Interviewer: This site on the MobA-like NTP transferase domain-containing protein from Candidatus Cloacimonas sp. mixes leucines with charged side chains and exposed backbone. How can a 76-residue minibinder cover the greasy parts while satisfying the polar ones?

The target is: MKNLTPSDICAIILASGKGTRFGIPKSEAMVDGLLFSQMISRSLLETGIRNIVLAKDLETSSMLESLRRSIADIKGVFSHYLIWPVDHPFVHGSTLDILVESAVQNPDCIIKPEYLGRRGHPIIIPRNLDIQNPVYETLREILRHSGVGSVIVAVDDPGIMQNVNTLEDLNRFTDKGY

The starting binder is: HSSELFKEVMRELEEYERKLMEILKASVDESKKEERRKKVDAAFKMYGKINKKIPGLSVKEQIEVFRRIEYIEDKM

The predicted pose of the binder on its target:
């Protein structure tokens, strides 16, 4: 039980959806030749998390439905899931290190990052969090009503809050001018 | 010229695959965190450069490159 390592975590990148904010699907935007999902995979691998699921091209009506389907299809056994919306590509691997350490110290808790008093992504959840409970329609509802405790982890990384919805957002969060 | 670019891309994909497999097979060791970061950074910089070259290929060449990328990614 005391042996939580990055290999016990399955990361789920939530990239499903037909809405676009650039005239292309968000899963196809690139920075320095990398898709957002590839930037996220880079950060995950830097942390040592190697079990990565890309929830892409699912015909679902919501983020929670995509998450539910992804978890149901996972073949291996993991103690934790790391949930990462694809529109947050700028989270550093060092931030993930801090989140994973918090999960090691609090293995039964939901782990959420915070930057300057504001919560963001990704989050880490324990496997026993009842994601499949049909009473709830959003992940937020599950997190609020599960009875599973939360640990808020202060990180020095604005990327946890930098969701890219438009080309203006992308230009604002990079020096490259897209 | 596109056949020369295609050969270059395929060589770079082979090198990227080798770098990625090294990362995936290495034990996760806290004492080697900086080494892991450097290996991952190098691999993804290479991947980014490869991706930028793909539009310069013919349609047939792009299809083969995407099949190879899919094969590499299935190992994750």
């Amino acid at each position: 039980m005391k042996n939580l390592t990055p290999s016990d975590i399955c990361a789920i990148i939530l990239a499903s959806g037909k809405g676009t904010r650039f005239g292309i699907p968000k899963s196809e935007a690139m920075v320095d030749g990398l898709l957002f999902s590839q930037m996220i995979s880079r950060s995950l691998l830097e942390t040592g998390i190697r079990n990565i699921v890309l929830a892409k091209d699912l015909e679902t009506s919501s983020m929670l439905e995509s998450l539910r389907r992804s978890i149901a299809d996972i073949k291996g056994v993991f103690s934790h899931y790391l949930i990462w919306p694809v529109d947050h590509p700028f989270v550093h691997g060092s931030t993930l290190d801090i989140l994973v350490e918090s999960a090691v110290q609090n293995p039964d808790c939901i782990i959420k990052p915070e930057y300057l008093g504001r919560r963001g992504h990704p989050i880490i959840i324990p496997r026993n969090l009842d994601i499949q409970n049909p009473v709830y329609e959003t992940l937020r509802e599950i997190l609020r009503h599960s009875g599973v405790g939360s640990v808020i982890v202060a990180v020095d990384d604005p990327g946890i809050m930098q969701n890219v919805n438009t080309l203006e957002d992308l230009n604002r969060f990079t020096d490259k001018g897209y | 010229h596109s056949s020369e670019l295609f050969k270059e891309v395929m060589r770079e994909l082979e090198e990227y695959e080798r770098k990625l497999m090294e990362i995936l097979k290495a034990s996760v060791d806290e004492s080697k965190k900086e080494e892991r970061r450097k290996k991952v950074d190098a691999a993804f910089k290479m991947y980014g450069k490869i991706n930028k070259k793909i539009p310069g290929l013919s349609v047939k060449e792009q299809i083969e490159v995407f099949r190879r990328i899919e094969y590499i990614e299935d190992k994750m």

Designer: Mostly with its second helix and the preceding loop. Every structure and binding verdict here comes from computation, not experiment. Each variant is compared with the reference, the best design so far.

Interviewer: What about binder Lys33→Leu with Val40→Ile? Lys33 forms a salt bridge with target Asp97, and Val40 rests against target Arg42, Leu45 and Glu46.

Designer: The pair is expected to hurt badly. Leu33 has no steady contact and Ile40 loses Arg42. The missing salt bridge, the added bulk or both could be responsible.

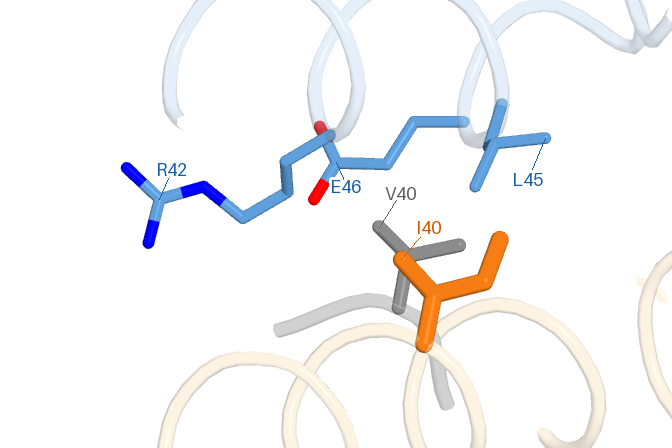
Val40→Ile beside target Arg42, Leu45 and Glu46, with the old side chain gray, the new one orange and target residues blue. In every panel, a dashed line is a polar contact in that particular model; the description keeps to bonds found in a majority of the models.

Interviewer: And Leu24→Ile with Lys33→His? Leu24, in the first helix, lies against target Arg50 and hydrogen-bonds to it through its backbone.

Designer: This is predicted to be strongly deleterious. Ile24 keeps both contacts, but His33 only brushes target Glu46 and Asp97. That points toward the lost salt bridge, without isolating it.

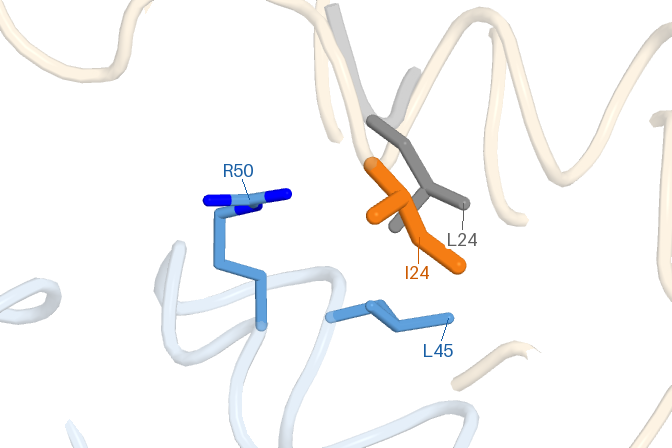
Leu24→Ile near target Leu45 and Arg50.

Interviewer: Val28, in the loop, touches target Pro6 and Gly48. What happens with Val28→Glu and Val40→Arg?

Designer: They are expected to hurt greatly, and no reliable binding arrangement emerges. Two small hydrophobic residues become long and charged, and either might fit poorly.

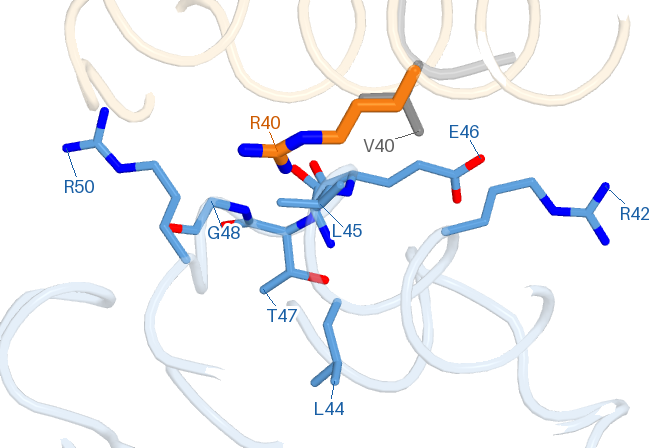
Val40→Arg, overlaid on the reference pose, near target Arg42, Leu45 and Glu46.

Interviewer: How about Ala26→Val with Phe44→Val? Ala26's backbone hydrogen-bonds to target Arg50, while Phe44 lies among target Leu34, Gln38, Ser41, Arg42 and Leu45.

Designer: The change is predicted to be severely deleterious, leaving the binder's placement uncertain. Valine probably cannot fill the ring's space, though the loop mutation may contribute.

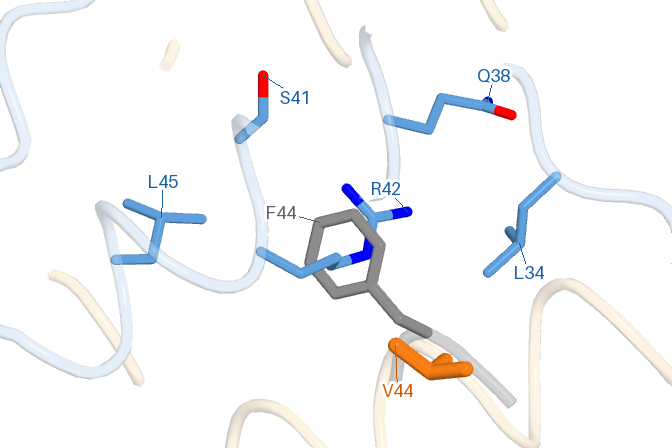
Phe44→Val among target Leu34, Gln38, Ser41, Arg42 and Leu45.

Interviewer: Take Val28→Ala with Tyr47→Asp. Tyr47, on the second helix, covers target Leu34 and Gln38 and hydrogen-bonds to the latter.

Designer: Together they are expected to hurt a great deal, with no dependable pose. Both remove hydrophobic surface, and a carboxylate beside target Leu34 may be costly.

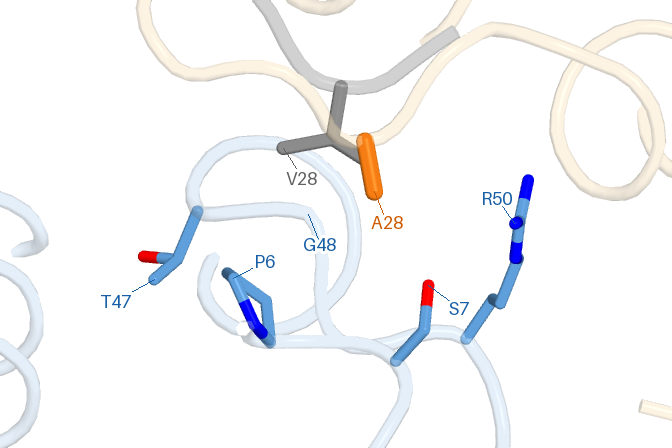
Val28→Ala near target Pro6, Ser7 and Gly48.

Interviewer: Binder Asn51 hydrogen-bonds to target Gln38 and the backbone of Gly33. What does Asn51→His do?

Designer: It is predicted to be deleterious. Histidine touches target Met30 and Gly33 but makes neither hydrogen bond, suggesting that its ring cannot reproduce the amide's geometry.

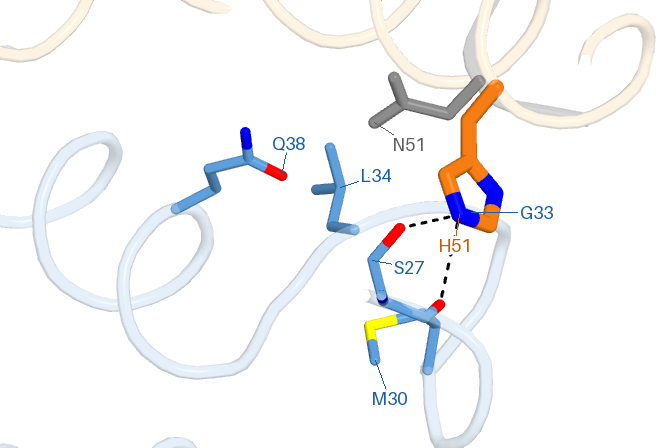
Asn51→His near target Met30, Gly33 and Gln38.

Interviewer: And Lys25→Ala, in the first helix, where the lysine only grazes target Arg50?

Designer: That is expected to help, and it becomes the reference. Alanine also just grazes Arg50, so the contacts don't explain the gain.

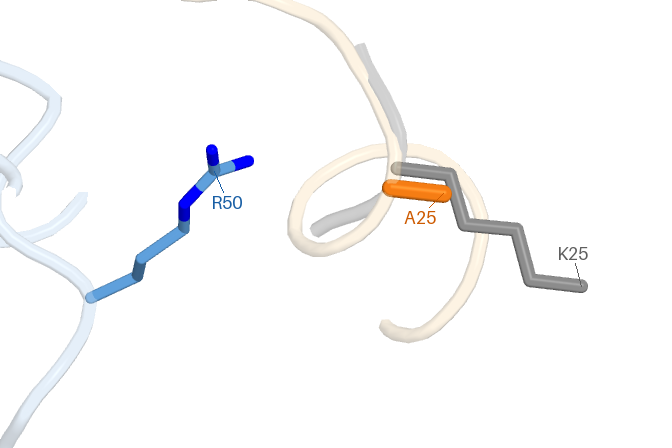
Lys25→Ala beside target Arg50.

Interviewer: What of Arg36→Gln with Glu73→His? In this reference Arg36 leans on target Gly48, and Glu73, from the third helix, hydrogen-bonds to target Gln38.

Designer: The combination is expected to hurt. Gln36 touches target Glu46 and bonds to the backbone of Leu45, but His73 scarcely reaches Gln38, and binder Asn51 loses its bond there too. Leaving Gln38 short of partners may be the cost.

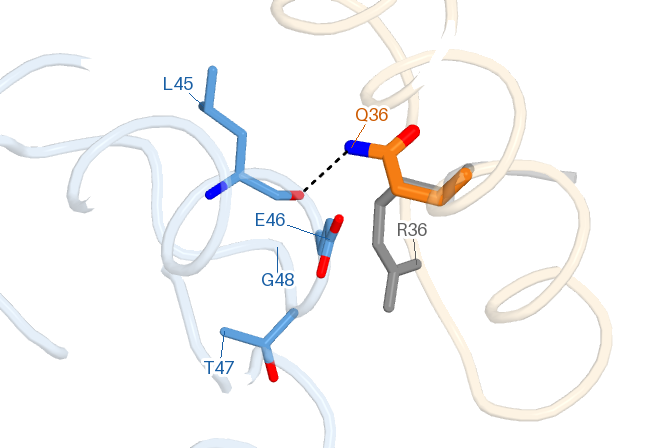
Arg36→Gln near target Leu45, Glu46 and Gly48.

Interviewer: Phe44→Tyr adds a hydroxyl to the ring between target Leu34 and Leu45. How does it fare?

Designer: It is predicted to be strongly deleterious. Tyrosine touches the same residues, so the contacts offer no explanation. Burying a hydroxyl in this particular setting might be unfavorable.

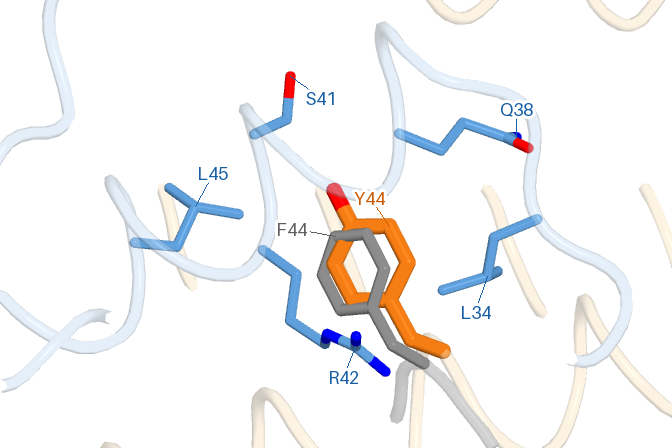
Phe44→Tyr among target Leu34, Gln38, Ser41, Arg42 and Leu45.

Interviewer: Consider Leu20→Ala with Gly48→Asn. Binder Leu20 skims target Leu45, and binder Gly48 skims target Asp32, Gly33 and Leu34.

Designer: These are expected to hurt badly, and the complex is no longer placed with confidence. Asparagine may crowd the target loop, or losing the leucine may loosen the binder's own core.

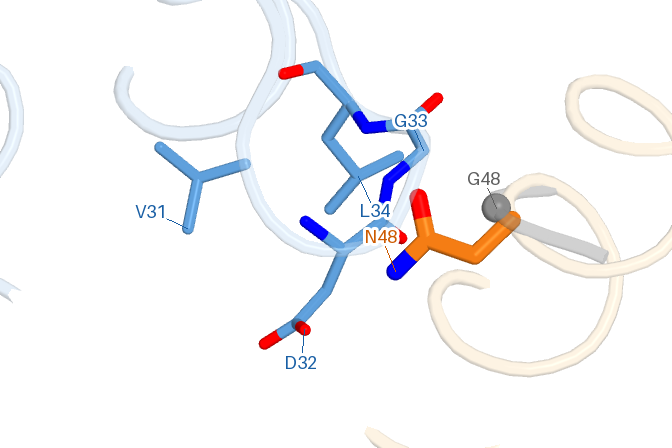
Gly48→Asn, overlaid on the reference pose, near target Asp32, Gly33 and Leu34.

Interviewer: What about Val28→Asp with Arg37→Lys? Val28 sits on target Pro6 and Gly48, while Arg37 touches target Glu46 and forms a salt bridge with Asp97.

Designer: The pair is predicted to be beneficial, and both mutations enter the reference. Asp28 stays against Pro6 and hydrogen-bonds to target Thr5 and Ser7, including Ser7's backbone. Lys37 keeps only Glu46, and binder Glu73 loses its bond to Gln38. A short carboxylate plausibly suits those hydroxyls and the backbone amide, though the credit cannot be divided.

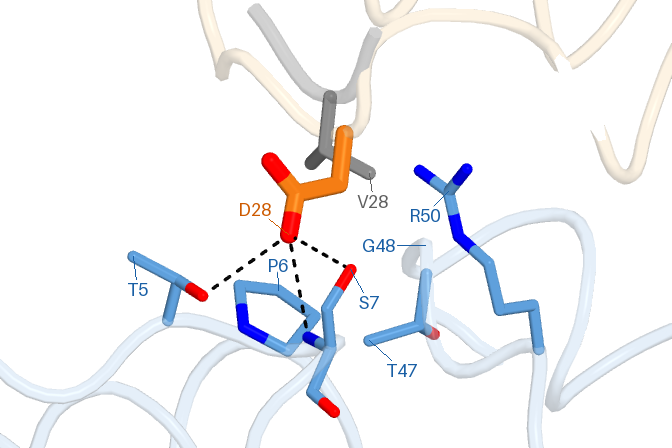
Val28→Asp near target Thr5, Pro6 and Ser7.

Interviewer: And Val40→Asn alone, where valine meets target Arg42, Leu45 and Glu46?

Designer: It is expected to hurt severely, and no convincing pose remains. Asparagine is similar in size but polar, so this spot probably needs a nonpolar surface against Leu45 and the carbon stretches of its charged neighbors.

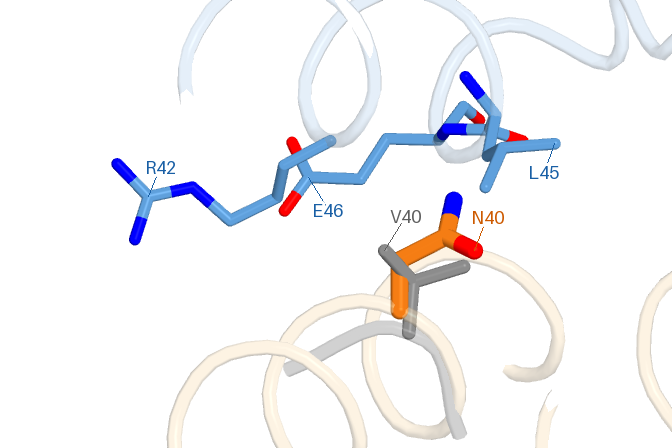
Val40→Asn, overlaid on the reference pose, near target Arg42, Leu45 and Glu46.

Interviewer: How about Leu24→Arg, at the residue that lies against target Arg50?

Designer: The mutation is predicted to be highly deleterious. Arg24 keeps the contacts and adds a bond to Arg50's backbone, but farther away binder Asn51 loses its bond to Gln38, and binder Lys52 leaves target Asp32 and Gly33. The local gain may shift the whole binder.

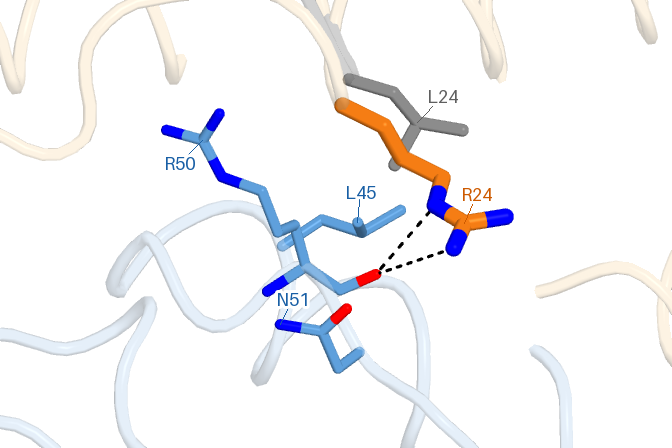
Leu24→Arg near target Leu45 and Arg50.

Interviewer: Consider Tyr47→Leu with Gly48→Ala. The tyrosine covers target Leu34 and bonds to Gln38, while the glycine hardly reaches the target loop.

Designer: They are expected to help, and both are carried forward. Leu47 still touches Leu34 and Gln38 without the hydrogen bond, Ala48 settles against target Gly33 and Leu34, and binder Glu73 regains its bond to Gln38. Closer hydrophobic packing and alanine's preference for helices may both contribute.

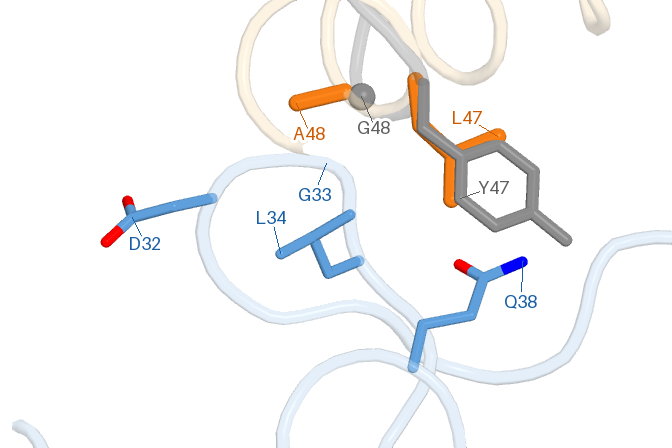
Tyr47→Leu and Gly48→Ala near target Gly33, Leu34 and Gln38.

Interviewer: What about Glu34→Lys with Phe44→Tyr? Binder Glu34 has no steady target contact, and Phe44 still sits between target Leu34 and Leu45.

Designer: This is predicted to be neutral, so the reference stays. Lys34 finds no steady partner, and Tyr44 keeps the ring's contacts. Tyrosine's earlier penalty apparently depends on context: the reference now has different neighbors at binder positions 47 and 48, or Lys34 may compensate.

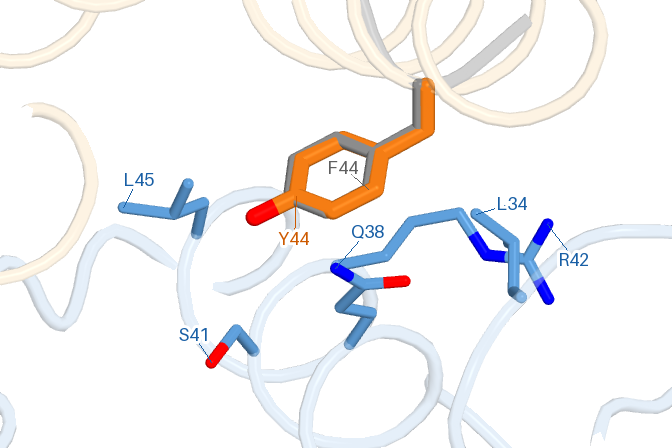
Phe44→Tyr near target Leu34, Gln38, Arg42 and Leu45.

Interviewer: And Val40→Glu, replacing the valine beside target Arg42, Leu45 and Glu46?

Designer: That is expected to hurt greatly. Glu40 bonds to Glu46's backbone but loses Arg42. Binder Asp28 loses its bonds to Ser7, and binder Arg36 comes near the like-charged target Arg50. A long, charged side chain seems to displace the binder here.

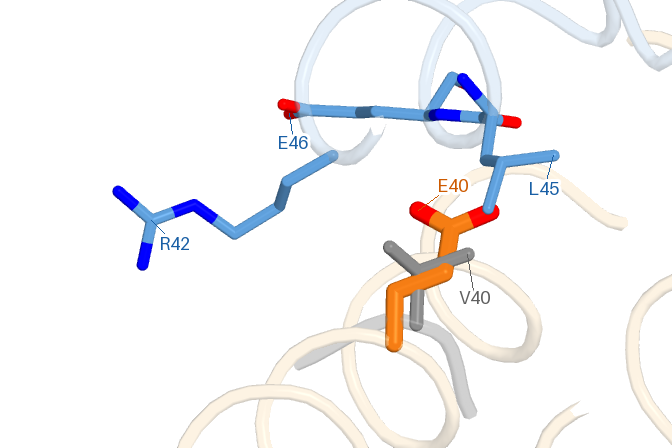
Val40→Glu near target Arg42, Leu45 and Glu46.

Interviewer: Take Ala25→Arg with Asn51→Gln. Ala25 grazes target Arg50, and Asn51 touches target Met30 while bonding to Gly33's backbone and Gln38.

Designer: The variant is predicted to be neutral and is not kept. Arg25 remains peripheral and Gln51 preserves those contacts, suggesting that either amide can serve. It also casts doubt on charge removal as the reason for the predicted benefit of Lys25→Ala.

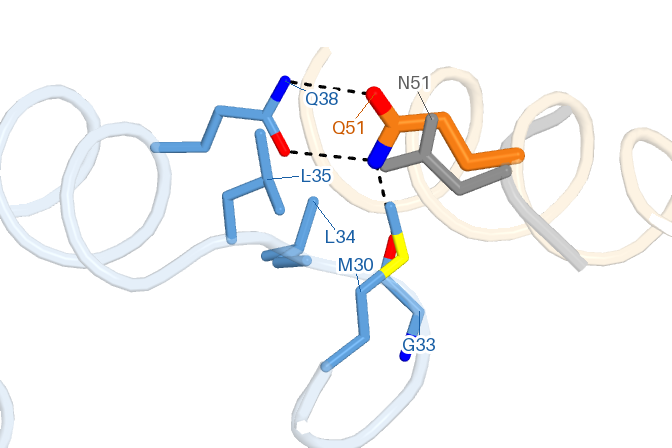
Asn51→Gln near target Met30, Gly33 and Gln38.

Interviewer: What of Ile23→Val with Phe44→Arg? Both original residues press on target Leu45, with Phe44 also reaching Leu34 and Arg42.

Designer: They are predicted to be severely deleterious, with no trustworthy pose. Arginine would put a positive charge among leucines and beside Arg42, a likely cause, although the shorter residue at 23 may matter too.

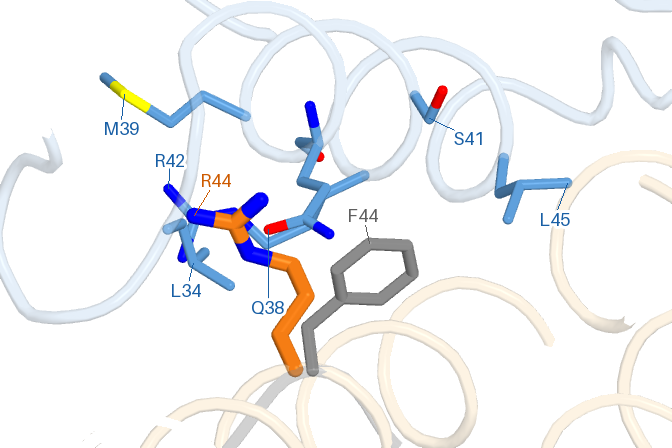
Phe44→Arg, overlaid on the reference pose, near target Leu34, Arg42 and Leu45.

Interviewer: Which design comes out best overall?

Designer: The one carrying Lys25→Ala, Val28→Asp, Arg37→Lys, Tyr47→Leu and Gly48→Ala. It is predicted to be a large improvement on the start, with a confidently modelled interface.

Its sequence is: HSSELFKEVMRELEEYERKLMEILAASDDESKKEERKKKVDAAFKMLAKINKKIPGLSVKEQIEVFRRIEYIEDKM

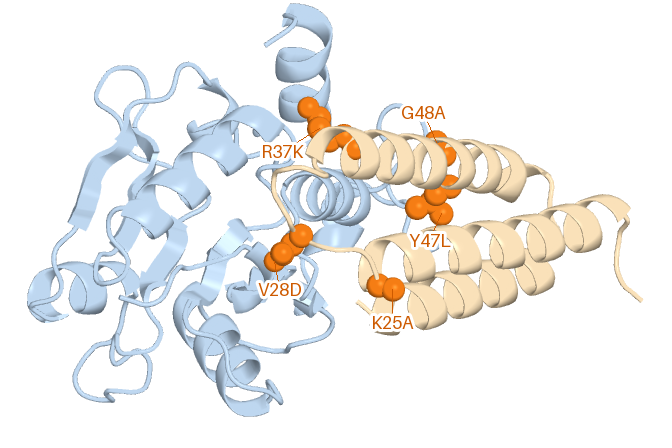
The final complex, with the target pale blue, the binder pale orange and side chains that differ from the start as orange spheres.

Interviewer: So what does this target want from a binder?

Designer: The predictions favor a hydrophobic stripe across target Leu34 and Leu45: compact valine at binder position 40, an aromatic ring at 44, most reliably phenylalanine, and leucine at 47 paired with alanine at 48. Ile23 and Met76 add cover on Leu45.

Around that stripe, they favor Asp28 facing target Thr5 and Ser7, Lys33 pairing with target Asp97, and an amide at 51 bridging target Gly33 and Gln38, which binder Glu73 also contacts. The backbones of Leu24 and Ala26 hold target Arg50.

They disfavor polar or charged residues at 40, arginine at 24 and histidine at 51. On evidence from paired mutations only, they also argue against replacing Lys33, a small or charged residue at 44, aspartate at 47 and asparagine at 48.